Student: The target is the HNH domain of Neisseria meningitidis Cas9: SFKDRKEIEKRQEENRKDREKAAAKFREYFPNFVGEPKSKDILKLRLYEQQHGKCLYSGKEINLGRLNEKGYVEIDHALPFSRTWDDSFNNKVLVLGSENQNKGNQTPYEYFNGKDNSREWQEFKARVETSRFPRSKKQRILLQKFDEDGFKERNL

The starting design is a 63-residue minibinder: GYTLEQLFEILRKLIKLLERALRKLANVGPDDPNYERIIRNIRIDISAIIEAIRRIIEKIRSQ

A model of the two together, with the target as the first chain:
């Protein structure tokens, strides 16, 4: 427990440094942004860079100049929040709003016909694997089977 | 288990998701070649969100 607290504190400090770096980059990219950027605005830029400027679900390019435009991009729960109660960074991805109209209650594996090893699933998996996401996030996004009740209890 | 505060926060997020799903349902173009599939999937999502809301309310009431 003392060791666990130390590990939690280390991860918290690393996350703080990452947020500060992303916030500084946000100000550099959008010097004319009105007001203080919210956490969500900064997260969009962070995800944009980690995803190599592409929508995770479609692979289409995201126009950086439009990143702050209402409705252009969305931060989506890769595993549905209704099924997981997972609002963590590991479950959040950046997508074009136009490409997020019908995934809904589905995981990416379900949405892309992963059980049939579809071309769409293979392409999605490749985009996730080549992203700059941490390994734990890649594993979360690519889950094929999961225990919904166990997920909800872990996300307390 | 969840604190009452945590349960209300989950509920708030679920309500926000329901609003978004209803907005998406209202905005699906009838000329979209995938219209029926998109509508079906959004309705399934709405149903799942409503069930999740019901479960959270039950947990809140059991406190």
């Amino acid at each position: 427990s003392f060791k666990d607290r130390k590990e939690i504190e280390k991860r918290q400090e690393e996350n703080r440094k990452d947020r500060e770096k992303a916030a500084a980059k946000f100000r550099e990219y959008f010097p004319n942004f009105v007001g203080e950027p919210k956490s969500k605005d900064i997260l969009k830029l962070r995800l944009y860079e980690q995803q190599h400027g592409k929508c995770l679900y479609s692979g289409k390019e995201i126009n950086l100049g439009r990143l702050n435009e209402k409705g252009y991009v969305e931060i989506d729960h890769a595993l549905p929040f209704s099924r997981t109660w997972d609002d963590s960074f590991n479950n959040k991805v950046l997508v074009l709003g136009s490409e997020n109209q019908n995934k809904g209650n589905q995981t990416p594996y379900e949405y892309f016909n992963g059980k049939d090893n579809s071309r769409e699933w293979q392409e999605f998996k490749a985009r996730v694997e080549t992203s700059r996401f941490p390994r734990s996030k890649k594993q979360r996004i690519l889950l094929q089977k999961f225990d919904e009740d166990g997920f909800k209890e872990r996300n307390l | 288990g969840y604190t009452l505060e945590q349960l209300f926060e989950i509920l708030r997020k679920l309500i926000k998701l329901l609003e978004r799903a209803l907005r998406k349902l209202a905005n699906v173009g009838p000329d979209d070649p995938n219209y029926e599939r998109i509508i079906r999937n959004i309705r399934i999502d709405i149903s799942a969100i409503i069930e999740a809301i019901r479960r959270i309310i039950e947990k809140i009431r059991s406190q």

How does it sit?

Tutor: All structures and binding effects here are computed, not measured. Residues numbered above 63 are the target's. The binder's first helix lays Ile10, Lys13, Leu14 and Leu17 against target Phe81, while Lys13 and Lys24 form salt bridges with Asp87 and Glu74, respectively. Its second helix runs past target Asn102, Asn105 and Ser82 to Trp85, which Tyr2 also covers from the binder's opening loop.

Student: What do Y2M, K24T, I38Y and D45L do?

Tutor: This mutant is predicted to bind more weakly. Met2 still covers Trp85 but loses the hydrogen bond to Lys152's backbone, Thr24 gives up the Glu74 salt bridge, and nonpolar Leu45 loses the bond to Asn105's backbone. The binder shifts, and Tyr38's new hydrogen bond to Asn102 apparently cannot compensate.

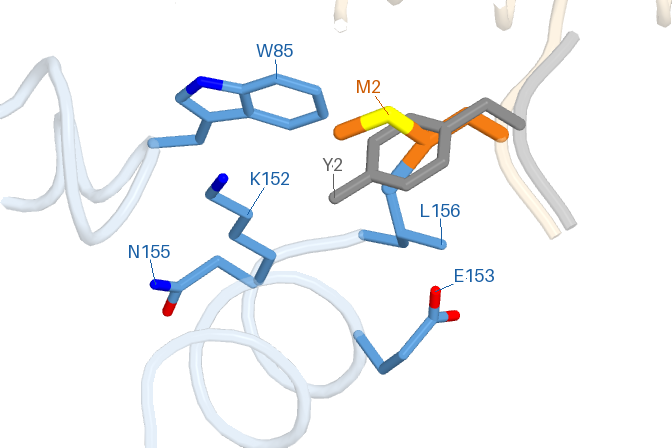
Y2M near target Trp85, Lys152 and Leu156, with the old side chain gray, the new orange and target residues blue. These views use one predicted model apiece and draw its polar contacts as dashes; a bond that most other predictions lack is treated as absent in the text.

Student: And K13I, K24D and R55E?

Tutor: The prediction is that it binds far more weakly. With no reliable placement, contacts cannot explain why, though both lysines that paired with target acids are gone.

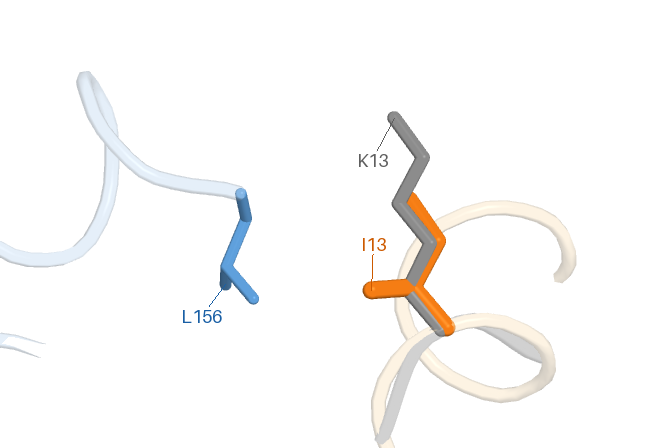
K13I with target Leu156, the old binder overlaid on the new pose.

Student: What about Y2V, K24T and R37Y?

Tutor: It is predicted to bind far more weakly, and its position is uncertain. Valine may cover Trp85 less well than tyrosine, but no substitution can be singled out.

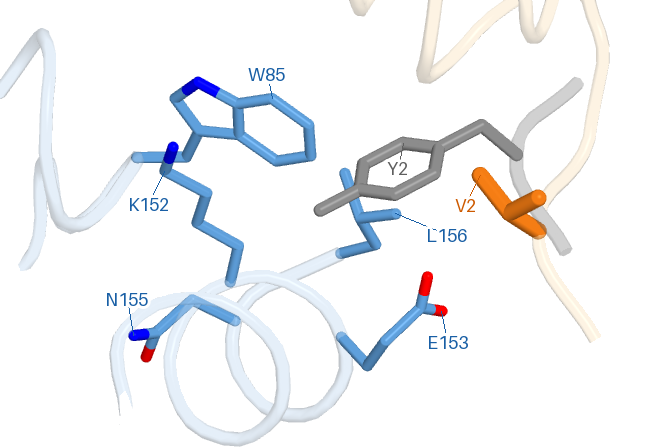
Y2V with target Trp85, Lys152 and Leu156.

Student: How do K13Y, R37T, A48H and R55Q fare?

Tutor: Weaker binding is predicted. Tyr13 trades Phe81 and Asp87 for Asp76 and His77, and the larger His48 only grazes Asn105. The binder moves, taking Tyr2 and Ile10 off Trp85, which probably outweighs Gln55's arrival there.

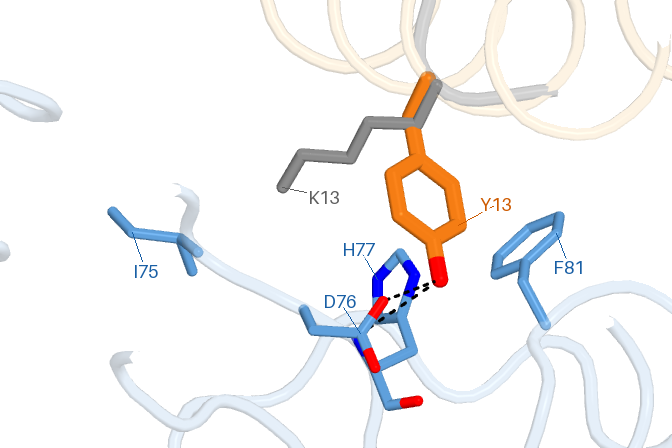
K13Y with target Asp76, His77 and Phe81, the old binder overlaid on the new pose.

Student: And K24R, D45T and R61E?

Tutor: Predicted binding is about the same, so the starting design remains the current lead. Arg24 leaves Glu74 for Gln101, Thr45 lacks aspartate's bond to Asn105, and position 61 stays off the interface. Gains elsewhere, including an Arg55 salt bridge to Glu148, may offset the losses.

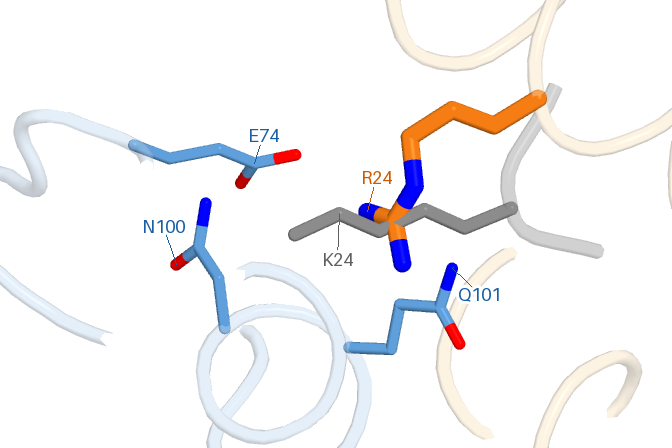
K24R with target Glu74, Asn100 and Gln101.

Student: What happens with Q6E and A48S?

Tutor: The mutant is predicted to bind about as tightly and is not kept. Ser48's hydroxyl adds hydrogen bonds to Ser82 and Asn105, and Glu6 rests against Leu156, but Lys24 loses its bond to Asn100's backbone.

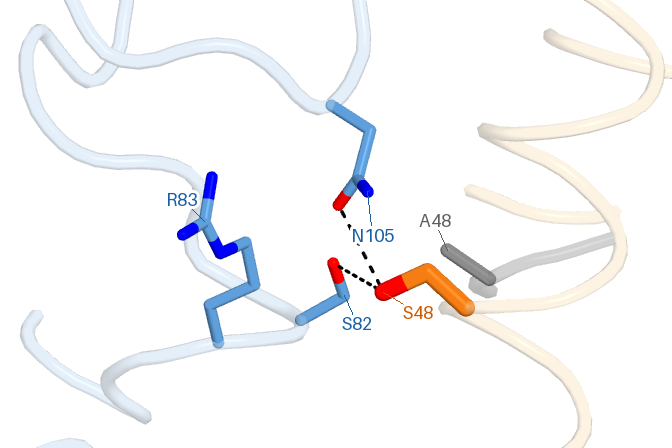
A48S with target Ser82, Arg83 and Asn105.

Student: And K24Y, I38R, D45T and A48E?

Tutor: This one is predicted to bind far more weakly. Long, charged side chains replace nonpolar ones that lay against Asn102 and Asn105, but without a dependable structure the cause is unclear.

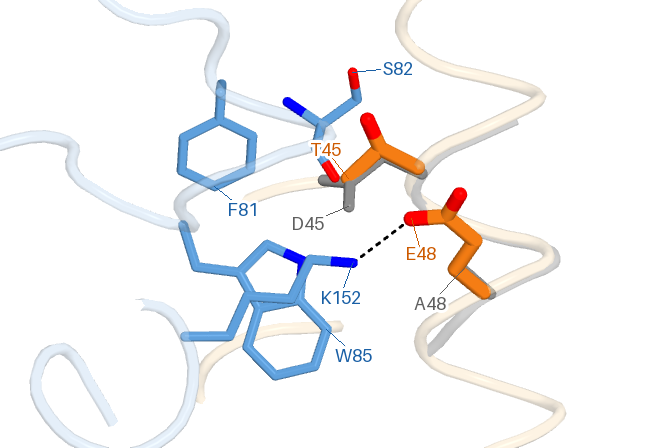
D45T and A48E with target Phe81, Ser82 and Trp85, the old binder overlaid on the new pose.

Student: What about Q6E, F8Y, L17E and K59R?

Tutor: It is predicted to bind more tightly and becomes the current lead. The contacts don't explain this: Glu6 and Tyr8 have no lasting partners, while Glu17 and Arg59 touch Phe81 and Trp85, respectively, less than their predecessors.

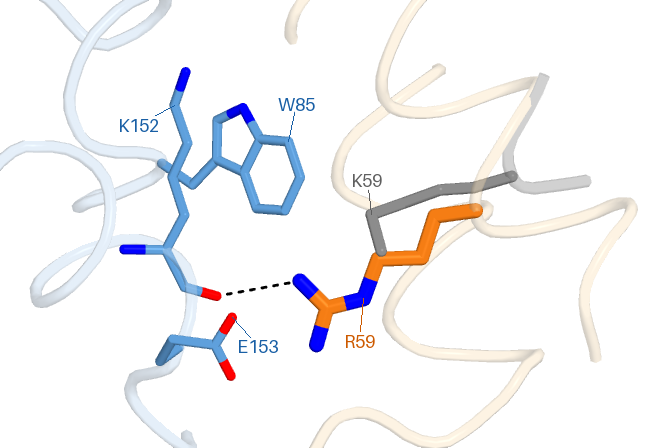
K59R with target Trp85, Lys152 and Glu153.

Student: What do D45T, A52T and R55Y do to that design?

Tutor: Predicted binding hardly changes, so the current lead stays. Tyr55 replaces a positive charge near Lys152 with a ring that lies against Trp85 and Lys152 and hydrogen-bonds to Asp149. Thr45 bonds to Asn105. However, the binder shifts, Thr52 leaves Ser82 and Lys13 leaves Phe81, perhaps cancelling the gains.

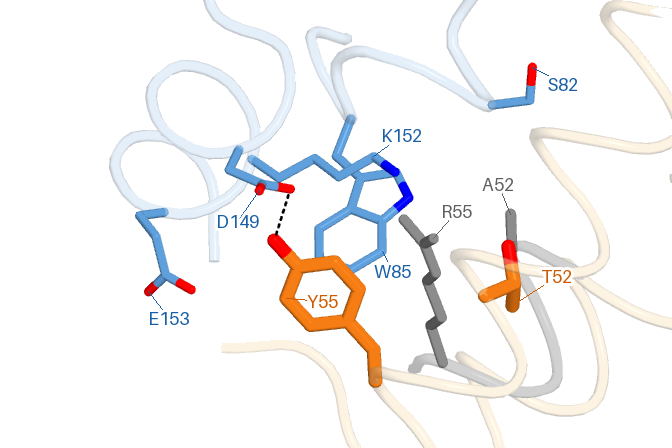
R55Y and A52T with target Ser82, Trp85, Asp149 and Lys152.

Student: And N41R with D45T?

Tutor: That pair is predicted to bind far more weakly. Arg41 takes up a hydrogen bond to Asn105, which Thr45 now only brushes. The long arginine may displace the second helix, since Ala48 and Ala52 come away from Asn105 and Ser82.

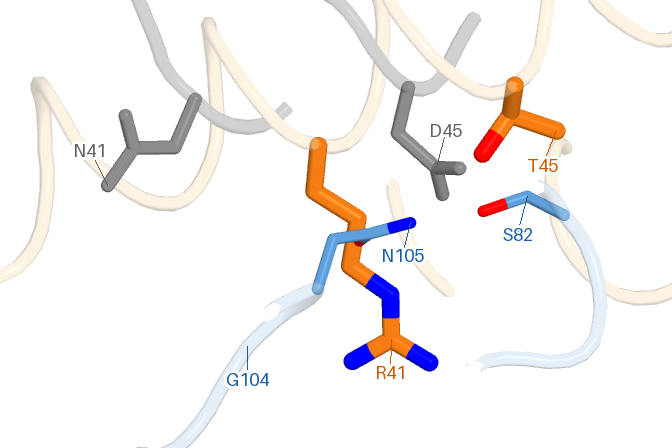
N41R and D45T with target Ser82, Gly104 and Asn105, the old binder overlaid on the new pose.

Student: What about D45T with I49N?

Tutor: Tighter binding is predicted, and both join the current lead. Thr45 preserves the bond to Asn105's backbone without a charge, and Asn49, like isoleucine, just skims Ser82. Glu6 gains a salt bridge to Arg154, which may help, but neither substitution's share is clear.

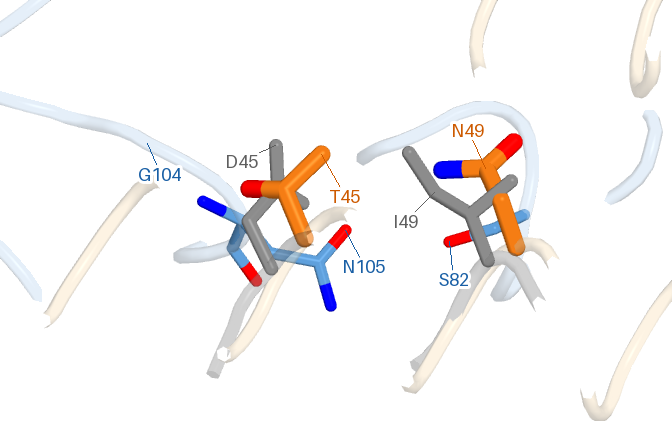
D45T and I49N with target Ser82, Gly104 and Asn105.

Student: How do Y2W, K13M, K24W and A48L fare?

Tutor: The mutant is predicted to bind far more weakly. Trp2 retains much of tyrosine's role and Leu48 meets Asn105, but Met13 and Trp24 cannot form the salt bridges to Asp87 and Glu74. Glu6 also parts from Arg154, so the combined loss of charge pairs may matter.

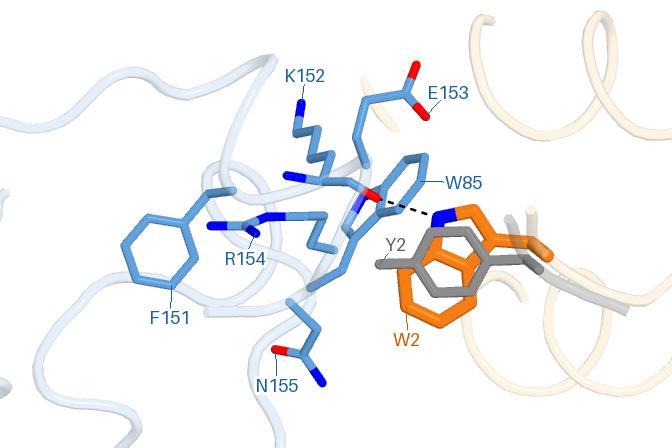
Y2W with target Trp85, Lys152, Arg154 and Asn155.

Student: And K24D, I44E and I56A?

Tutor: This mutant is predicted to bind more tightly, making it the current lead. Asp24 forfeits the Glu74 salt bridge, evidently dispensable at this position, and Glu44 stays at the fringe of Asn105. Ala56 still touches Trp85, and its smaller size may let the helices settle, as Leu14 now reaches Trp85 and Glu17 reaches Phe81.

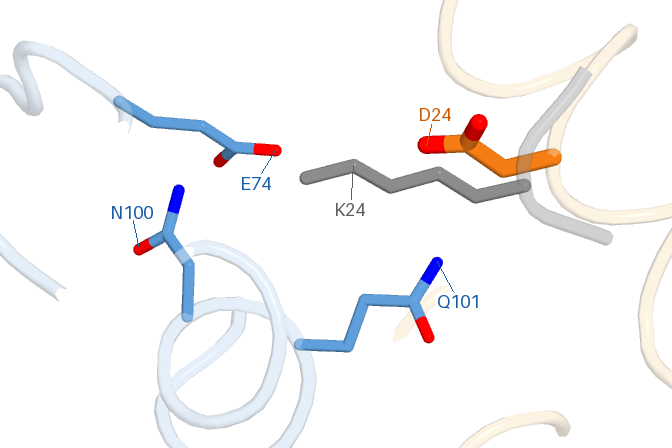
K24D with target Glu74, Asn100 and Gln101.

Student: What happens with E6Q, K13W and R59H?

Tutor: Far weaker binding is predicted. The three positions lose their salt bridges to Arg154, Asp87 and Glu153, respectively. Trp13 still lies on Phe81 and His59 on Trp85, suggesting that ring packing cannot replace those charge pairs together.

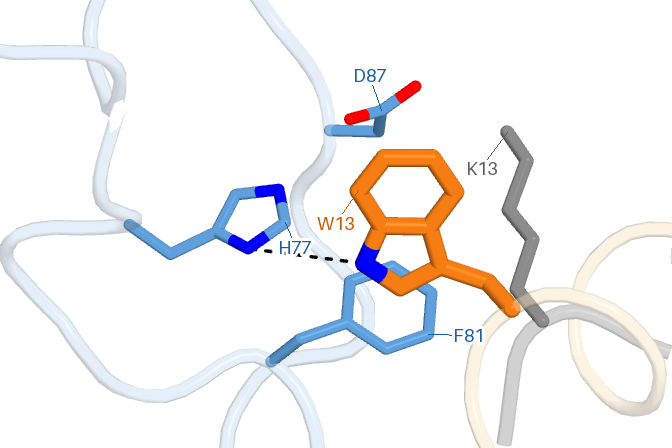
K13W with target His77, Phe81 and Asp87.

Student: And K13I, A48S and A52S?

Tutor: It is predicted to bind more tightly, and all three enter the current lead. Ile13 stays against Phe81 and Asp87 without the salt bridge. Ser48 hydrogen-bonds to Ser82 and Asn105, and Ser52 to Trp85 and Ser82's backbone. Hydroxyls plausibly satisfy this polar patch with little added bulk, although A48S brings no predicted gain in the earlier mutant with Q6E.

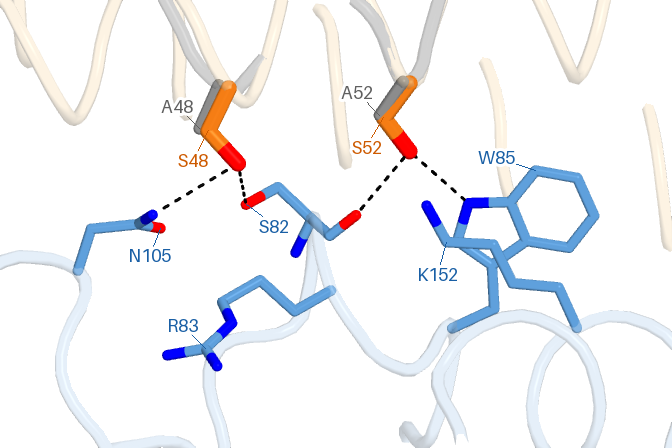
A52S and A48S with target Ser82, Trp85 and Asn105.

Student: What about R20H, N41F and S52F?

Tutor: That mutant is predicted to bind far more weakly and has no trustworthy placement. Phe52 lacks serine's hydroxyl and may crowd Ser82, while replacing Arg20 removes Glu74's salt-bridge partner. Both explanations are tentative.

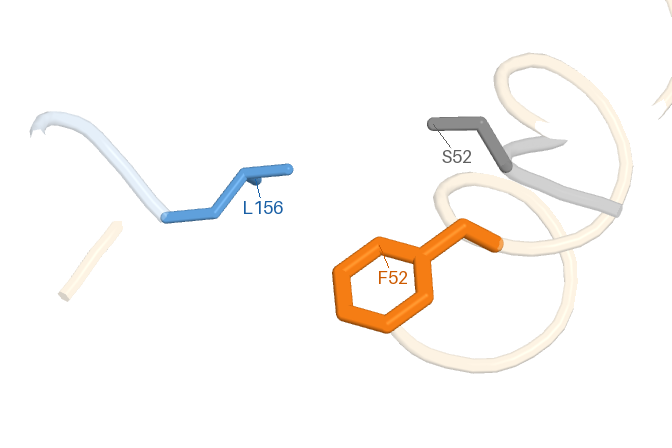
S52F with target Leu156, the old binder overlaid on the new pose.

Student: And E6D with S48Y?

Tutor: It is predicted to bind more weakly. Asp6 loses Arg154, perhaps because it is too short. Tyr48 leans on Arg83 and Asn105 but sacrifices serine's hydrogen bonds.

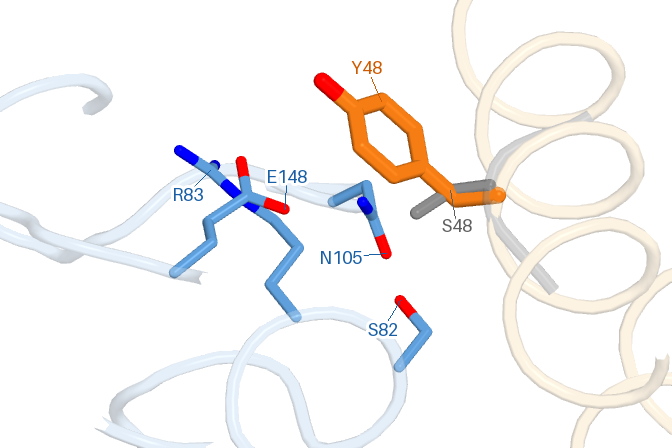
S48Y with target Ser82, Arg83 and Asn105.

Student: Which design is best overall?

Tutor: The current lead, which is predicted to bind far more tightly than the start. It carries Q6E, F8Y, K13I, L17E, K24D, I44E, D45T, A48S, I49N, A52S, I56A and K59R: GYTLEELYEILRILIKELERALRDLANVGPDDPNYERIIRNIRETISSNIESIRRAIERIRSQ

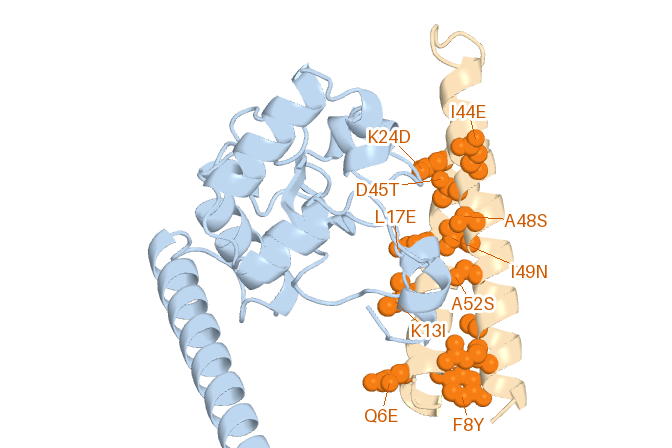
The final complex, with the target pale blue, the binder pale orange and side chains that differ from the start as orange spheres.

Student: So what does this target want from a binder?

Tutor: The predictions favor a largely nonpolar cover over target Phe81 and Trp85: aromatic Tyr2, aliphatic Leu7, Ile10, Ile13 and Leu14, and small Ala56. Beside it, they favor small hydroxyl side chains at binder positions 48 and 52, which bond to the patch formed by Ser82, Trp85 and Asn105.

Around the rim, they favor long, complementary charges: binder Glu6 with Arg154, Arg20 with Glu74, Arg55 with Asp149 and Glu153, and Arg59 with Glu153. They disfavor bulky residues at binder positions 41, 48 and 52, and removing several salt bridges at once. Because every mutant combines substitutions, these preferences for individual positions remain inferences.